Student: How does a nanobody grip a site that sets an acidic loop beside helices bearing methionine, leucine and aromatic side chains? It has to satisfy polar groups while covering greasy ones.

The target is a SpoIIAA-like protein from Celeribacter: MTVQTRIIDHGRLIFLRFTGVQTAASVETDIQNVRNLIGFRPDIPELVDLSDIIEDNIDYNGMRRLARIVNDQSLDSDFKKRIALYAPHESTFGSARMFSTLTELEEGNTVSQAFHTPEEALAWLGRPETRFEDLPDYDLIAAE

The starting nanobody is: EVQLVESGGGLVQAGGSLRLSCVASGILSYDYPHAWYRQPPGNERDWVATILYDITESADSVKGRFTVSRDNAKNTLYLQMNSLEPEDTATYYCWDKKRKIWGQGTLVTVSS

Folding the sequences together gives this model.
Amino acid sequence: MTVQTRIIDHGRLIFLRFTGVQTAASVETDIQNVRNLIGFRPDIPELVDLSDIIEDNIDYNGMRRLARIVNDQSLDSDFKKRIALYAPHESTFGSARMFSTLTELEEGNTVSQAFHTPEEALAWLGRPETRFEDLPDYDLIAAE
Amino acid sequence: EVQLVESGGGLVQAGGSLRLSCVASGILSYDYPHAWYRQPPGNERDWVATILYDITESADSVKGRFTVSRDNAKNTLYLQMNSLEPEDTATYYCWDKKRKIWGQGTLVTVSS
Repeated sequence: MTVQTRIIDHGRLIFLRFTGVQTAASVETDIQNVRNLIGFRPDIPELVDLSDIIEDNIDYNGMRRLARIVNDQSLDSDFKKRIALYAPHESTFGSARMFSTLTELEEGNTVSQAFHTPEEALAWLGRPETRFEDLPDYDLIAAE
Repeated sequence: EVQLVESGGGLVQAGGSLRLSCVASGILSYDYPHAWYRQPPGNERDWVATILYDITESADSVKGRFTVSRDNAKNTLYLQMNSLEPEDTATYYCWDKKRKIWGQGTLVTVSS
């Protein structure tokens, strides 16, 4: 298992943490399963923790498919869905920025943005916390 | 054994321009990102710009001043650097994400 996915804070935030070696296929499956979460709504913002990725082998076609999947999940939303990508390492940050650009180019109700720090990511999502450890239900995520 | 060789660095006055080249000894894969990074003196490498297919992204600090491009017939990645500032002084590296290889770097020094 190279992803943890959970709706937290009484349905107000979706948290995803990717770890290890990621492929386009593994990430696609994990992202597709987000809409299957109990309590999923298309407008719940997402916080994606990319800090523990060792490497990824995702190419252009993989990124395009991920962007389409993400936008399909938000099509029924009344508001643009926000996805904050926490990518503290420079090796990951550029890829996160490219994914955000591809998401903007695809049809949908999603906007995503990459951040180097938890404070910036949380602030962009409109959250009062400055550390992930302060999120509601974080102890359930950390137990993994 | 693909290698990346950067060139085009040098000393330039603030406000000036440089064009960096990164020549690969093998094919640059269209479907994987190719990027420029830079390492200022005494600091870690920072992401500068990425090209994937014909889509480009760049760091906020260089947006509007630096443009990444490539010529696949020549297996060459370019970085056009305009309106250079002293803060742009760094060793510039190209990065092939598919092969996970760096070039050896080219030094850019921007003087006041």

Tutor: Every structure and binding effect we discuss is a computational prediction, not a measurement. Numbering runs sequentially along each chain, without an antibody scheme. Each mutant alters the best binder so far, the reference, and is compared with it.

Student: How would you characterise the impact of Tyr53Asp and Lys100Arg on the bound state?

Tutor: It is predicted to be destabilised. In the reference, CDR2's Tyr53 rests against target Tyr60, while CDR3's Lys100 lies along target Glu55 and hydrogen-bonds to target Asn57. Trading a ring for a short acid may cost packing, but the mutant's placement is uncertain.

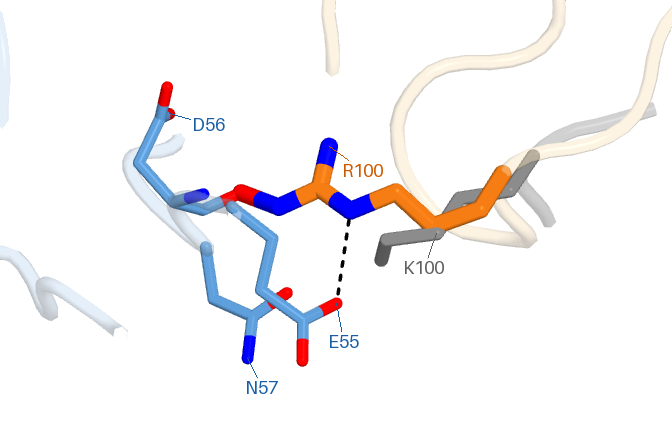
Lys100Arg, with the old side chain gray, the new one orange, and target Glu55, Asp56 and Asn57 blue. Dashes in these pictures mark polar contacts in a single prediction; only those that persist from model to model count as bonds in the text.

Student: I'm tempted to drop Asp31Glu with Thr50Leu. Would I miss a better binder?

Tutor: No, predicted binding declines. CDR1's Asp31 shares a backbone hydrogen bond with target Tyr60 but sits near the like-charged target Asp59. CDR2's Thr50 touches target Met98. Glutamate keeps the negative charge and leucine might crowd the methionine, though no reliable model shows this.

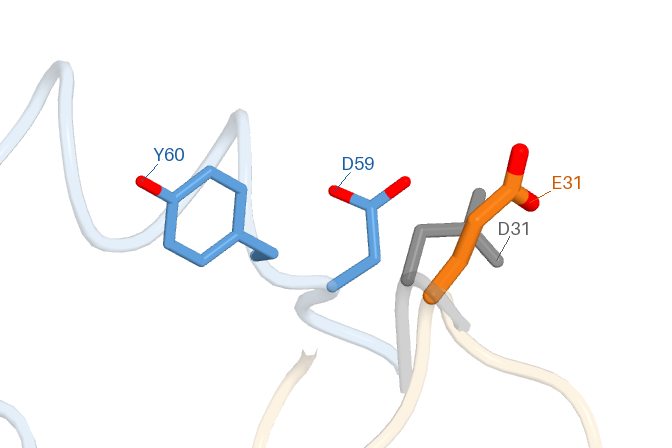
Asp31Glu beside target Asp59 and Tyr60.

Student: Does the mutant with Asp31Phe, Tyr32Arg and Lys97Ala still hold on as well?

Tutor: No, it is expected to hold less well. CDR1's Tyr32 lies against target Asp59, and CDR3's Lys97 makes a salt bridge to target Asp56 and a hydrogen bond to target Ser95. Alanine's side chain can form neither, but with three mutations and unsettled geometry, the cause stays open.

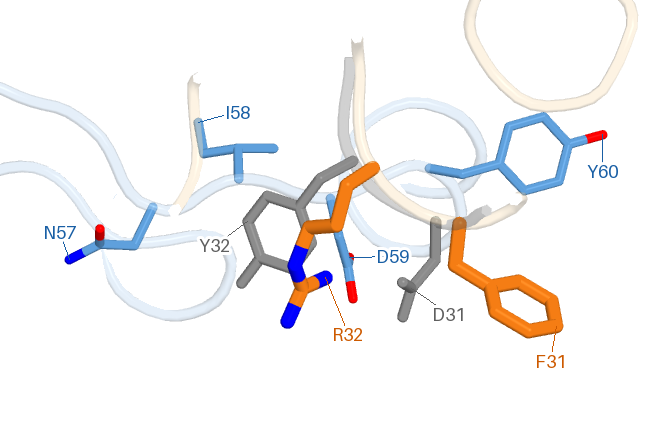
Asp31Phe and Tyr32Arg laid onto the reference pose, near target Asn57 through Tyr60.

Student: Does the nanobody bind better with Tyr53Leu, Ile55Phe and Lys97Trp?

Tutor: No, worse in the prediction. CDR2's Ile55 already touches target Met98, so phenylalanine may be too bulky, and tryptophan gives up the charge pairing with target Asp56. Both are guesses, since the new contacts cannot be trusted.

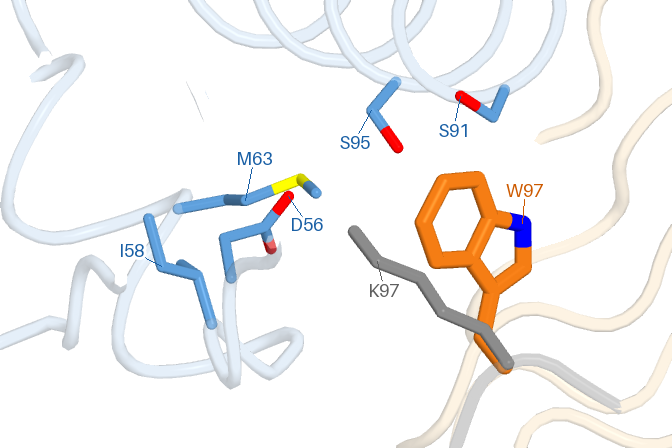
Lys97Trp overlaid on the reference pose, near target Asp56, Ser91 and Ser95.

Student: Sort Asp31Asn with Ser58Gly into a bin: stronger, weaker or no change.

Tutor: No real change is predicted, so the reference stays. Asparagine removes the charge near target Asp59. Glycine might offset that by loosening CDR2, where Ser58's backbone hydrogen-bonds to target Arg97, but how this mutant sits is unclear.

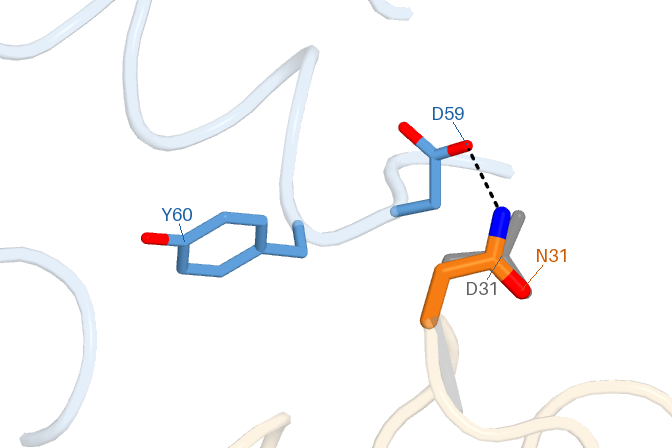
Asp31Asn next to target Asp59 and Tyr60.

Student: What do Asp31Asn, Pro33Ile and Lys100Arg do to the bound state?

Tutor: They stabilise it in the model, and this becomes the reference. Binder Asn31 keeps the backbone bond to target Tyr60 without the repulsion. CDR1's Pro33 only grazes target Ile58 and Met63, whereas Ile33 settles against target Ser95. Binder Arg100 forms a salt bridge with target Glu55 in place of lysine's contacts. Any of the three could contribute.

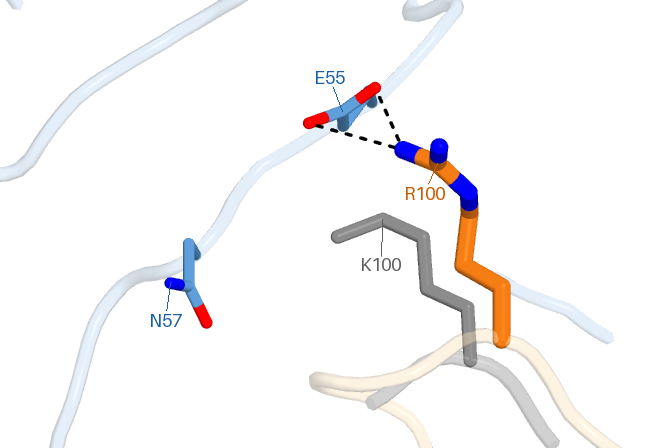
Lys100Arg with target Glu55 and Asn57.

Student: Would dropping Ile55Val with Ser58Tyr mean missing a better binder?

Tutor: No, drop it; computed binding declines. Binder Ile55 now reaches target Met98, Leu102 and Leu105, while valine, one carbon smaller, keeps only the methionine. Binder Tyr58 retains the backbone bond to target Arg97, so lost hydrophobic contact seems the likelier cause.

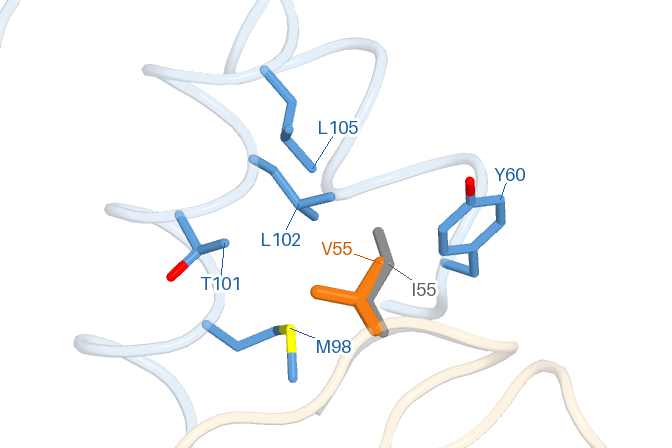
Ile55Val facing target Met98, Leu102 and Leu105.

Student: With Ser29Asp and Tyr32Phe, does it hold the target as well as before?

Tutor: Yes, and even better by prediction, so both carry forward. Binder Phe32 keeps the contact with target Asp59 and adds target Asn57, perhaps because the ring fits more closely without its hydroxyl. CDR1 position 29 has no consistent contact before or after, so its share is unknown.

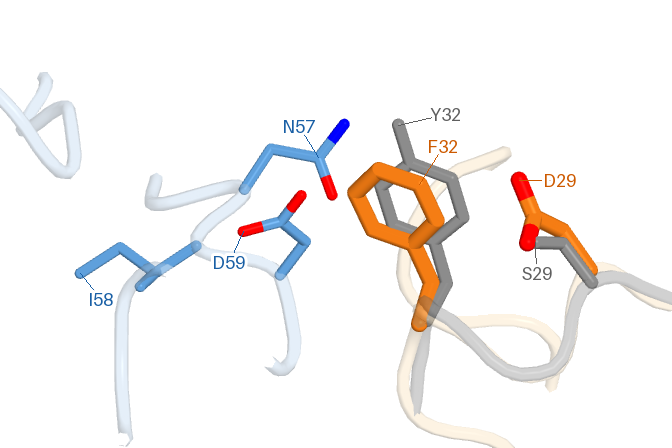
Tyr32Phe and Ser29Asp, with target Asn57, Ile58 and Asp59.

Student: Is binding better with Tyr53Val and Ser58Glu?

Tutor: No, it is modelled as worse. Binder Val53 still meets target Tyr60, though valine offers less surface. Binder Glu58 loses the backbone bond to target Arg97 and merely brushes it. Placing opposite charges near each other does not guarantee a salt bridge.

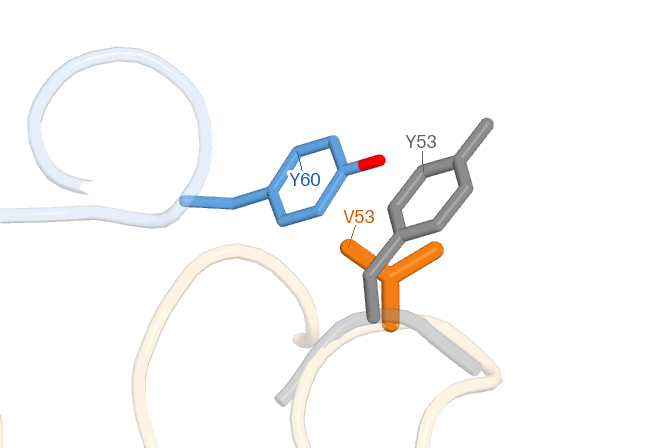
Tyr53Val beside target Tyr60.

Student: Which bin takes Leu52Lys with Tyr53Ser: stronger, weaker or unchanged?

Tutor: Much weaker, as predicted. CDR2's Leu52 nestles among target Tyr60, Met63 and Met98. Burying a charge there is probably costly, and serine removes the neighbouring ring, although the mutant has no dependable pose to inspect.

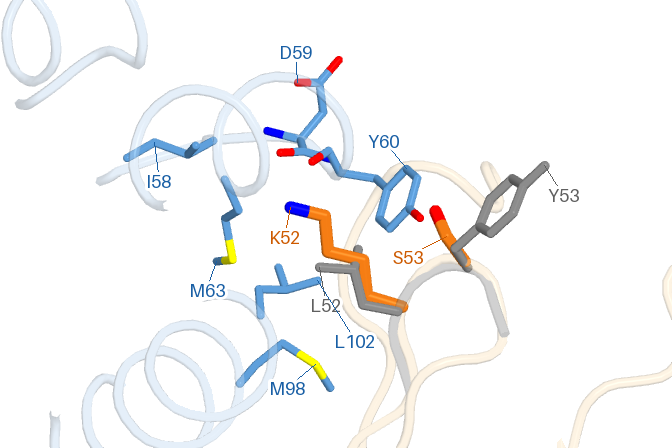
Leu52Lys and Tyr53Ser laid onto the reference pose, near target Tyr60, Met63 and Met98.

Student: How does Phe32Asn alone affect the bound state?

Tutor: The computed complex is destabilised. The ring covers target Asn57 and Asp59, while asparagine makes no lasting contact. Even this polar loop appears to prefer a broad surface to lean on over a small hydrogen-bonding group.

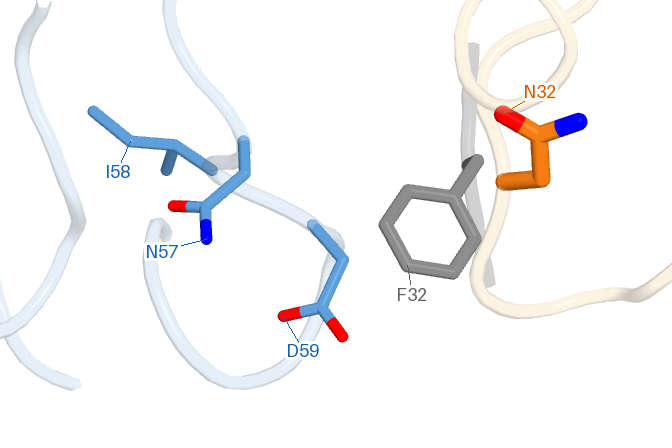
Phe32Asn near target Asn57, Ile58 and Asp59.

Student: If I leave Arg99Asn off the panel, do I miss a better binder?

Tutor: No, predicted binding is about the same, and the reference keeps Arg99. Neither side chain at this CDR3 position engages the target steadily, which may explain the indifference.

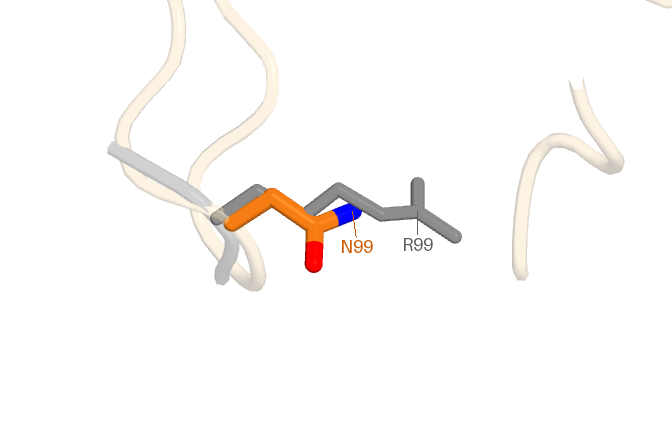
Arg99Asn, with no target residue close enough to draw.

Student: Does it hold on as well with Phe32Lys, Ile33Phe and Tyr53Gly?

Tutor: No, its expected grip is far weaker. The rings that meet target Asn57, Asp59 and Tyr60 disappear, and a bulkier group replaces the isoleucine against target Ser95. Lost packing and crowding could combine, but the resulting arrangement is unresolved.

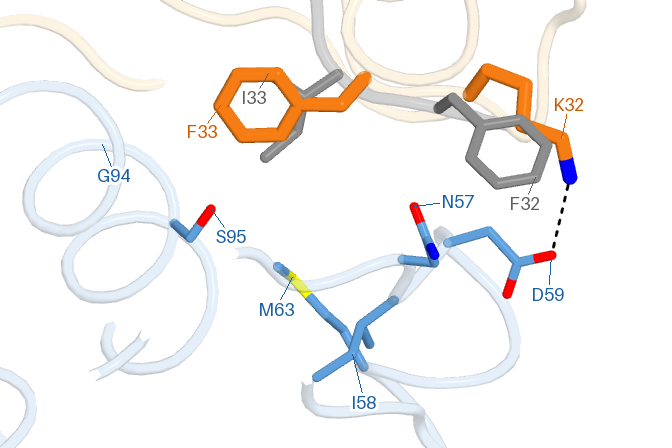
Phe32Lys and Ile33Phe, with target Asn57, Asp59, Met63 and Ser95.

Student: Does Phe32Leu make it bind better?

Tutor: No, the prediction is worse. Leucine loses target Asn57 and only skims target Asp59. Taken with the asparagine mutant, this suggests that the ring's size and flat shape matter beyond simple hydrophobicity.

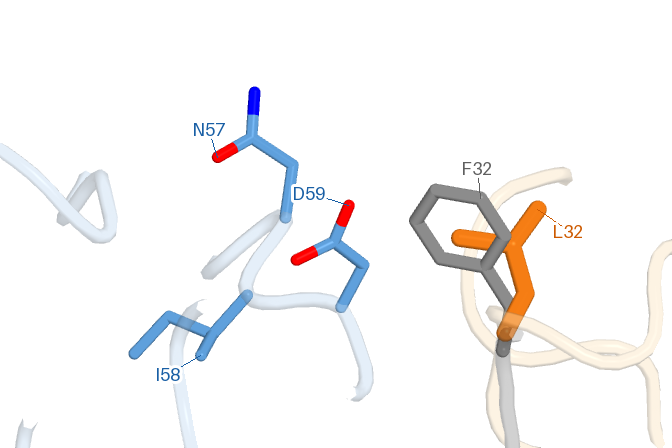
Phe32Leu alongside target Asn57, Ile58 and Asp59.

Student: Sort Lys97Asn for me: stronger, weaker or no change?

Tutor: A stronger predicted binder, and the new reference. Lysine's salt bridge to target Asp56 and bond to target Ser95 give way to hydrogen bonds with that aspartate's side chain and backbone. A compact amide may fit better and cost less to strip of water.

Elsewhere, binder Ile33 gains target Met98, binder Ile55 gains target Tyr60, and framework Tyr37 bonds to the backbone of target Gly94. Binder Trp47 and Ser58 lose their backbone bonds to target Glu90 and Arg97 respectively, and binder Glu57 stops packing against target Thr101. The benefit may therefore involve a wider resettling.

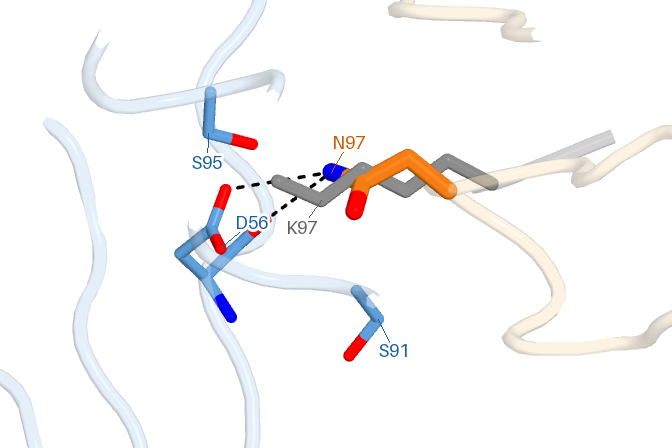
Lys97Asn among target Asp56, Ser91 and Ser95.

Student: What impact do Tyr53Lys and Glu57Ala have on the bound state?

Tutor: It is predicted to be stabilised, so both join the reference. Binder Lys53 still lies against target Tyr60, plausibly using its long hydrocarbon stem. CDR2's Ala57 gives up a salt bridge to target Arg97 and a hydrogen bond to target Thr101, leaving only glancing contact.

Meanwhile, binder Ser58 regains its bond to target Arg97, binder Ile55 trades target Tyr60 for Leu102, and binder Lys63 no longer sits near the like-charged target Arg97. Those shifts may outweigh the losses, but neither mutation can take sole credit.

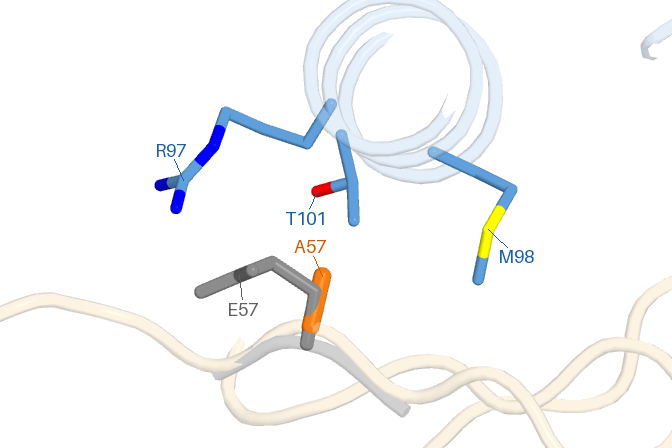
Glu57Ala opposite target Arg97, Met98 and Thr101.

Student: I'm tempted to skip Thr56Phe with Ala59Glu. Would I lose a better binder?

Tutor: No, modelled binding is about equal, so neither is kept. In CDR2, position 56 scarcely reaches target Met98 and Thr101 with either side chain, and position 59 loses only a faint contact with target Arg97. Both seem peripheral.

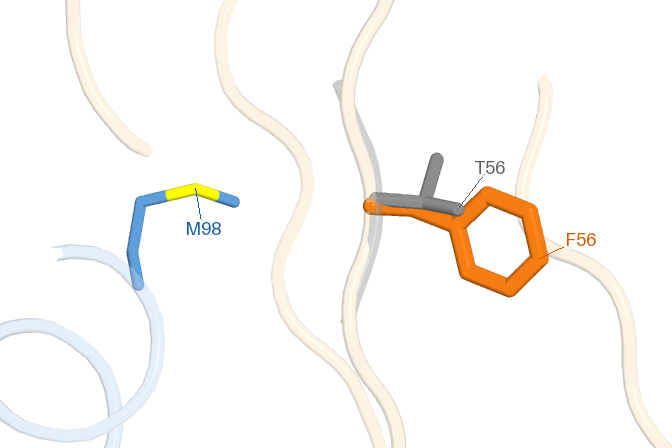
Thr56Phe near target Met98.

Student: Which design is best overall?

Tutor: The one carrying Ser29Asp, Asp31Asn, Tyr32Phe, Pro33Ile, Tyr53Lys, Glu57Ala, Lys97Asn and Lys100Arg. It is predicted to bind far better than the start, with a confidently modelled interface.

Its sequence is: EVQLVESGGGLVQAGGSLRLSCVASGILDYNFIHAWYRQPPGNERDWVATILKDITASADSVKGRFTVSRDNAKNTLYLQMNSLEPEDTATYYCWDNKRRIWGQGTLVTVSS

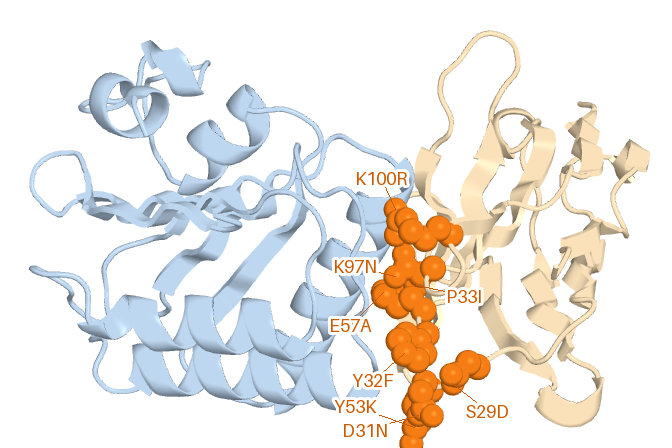
The final complex, with the target pale blue, the binder pale orange and side chains that differ from the start as orange spheres.

Student: So what does this target want from a binder?

Tutor: On the helices, the predictions favor hydrophobic cover: binder Leu52 against target Tyr60, Met63 and Met98, binder Ile55 across target Met98, Leu102 and Leu105, and binder Ile33 against target Met63, Ser95 and Met98. Binder position 53 accommodates tyrosine or lysine, though it is never varied alone. The unmutated framework also takes part, with Tyr37 and Arg45 at target Glu90, and Trp47 on target Phe93, Gly94 and Arg97.

Along the acidic loop, they favor a binder with neutral asparagine at 31, an aromatic ring at 32, a hydrogen-bonding amide at 97 and arginine at 100. The evidence is cleanest for Phe32 and Asn97, where single mutations isolate the effect.

They argue against losing the binder's ring at 32 and, less directly, against an acid at 31, a charge at 52 or shorter side chains at 53 and 55. A salt bridge need not be preserved at all costs, since predicted binding here can improve even as one is given up.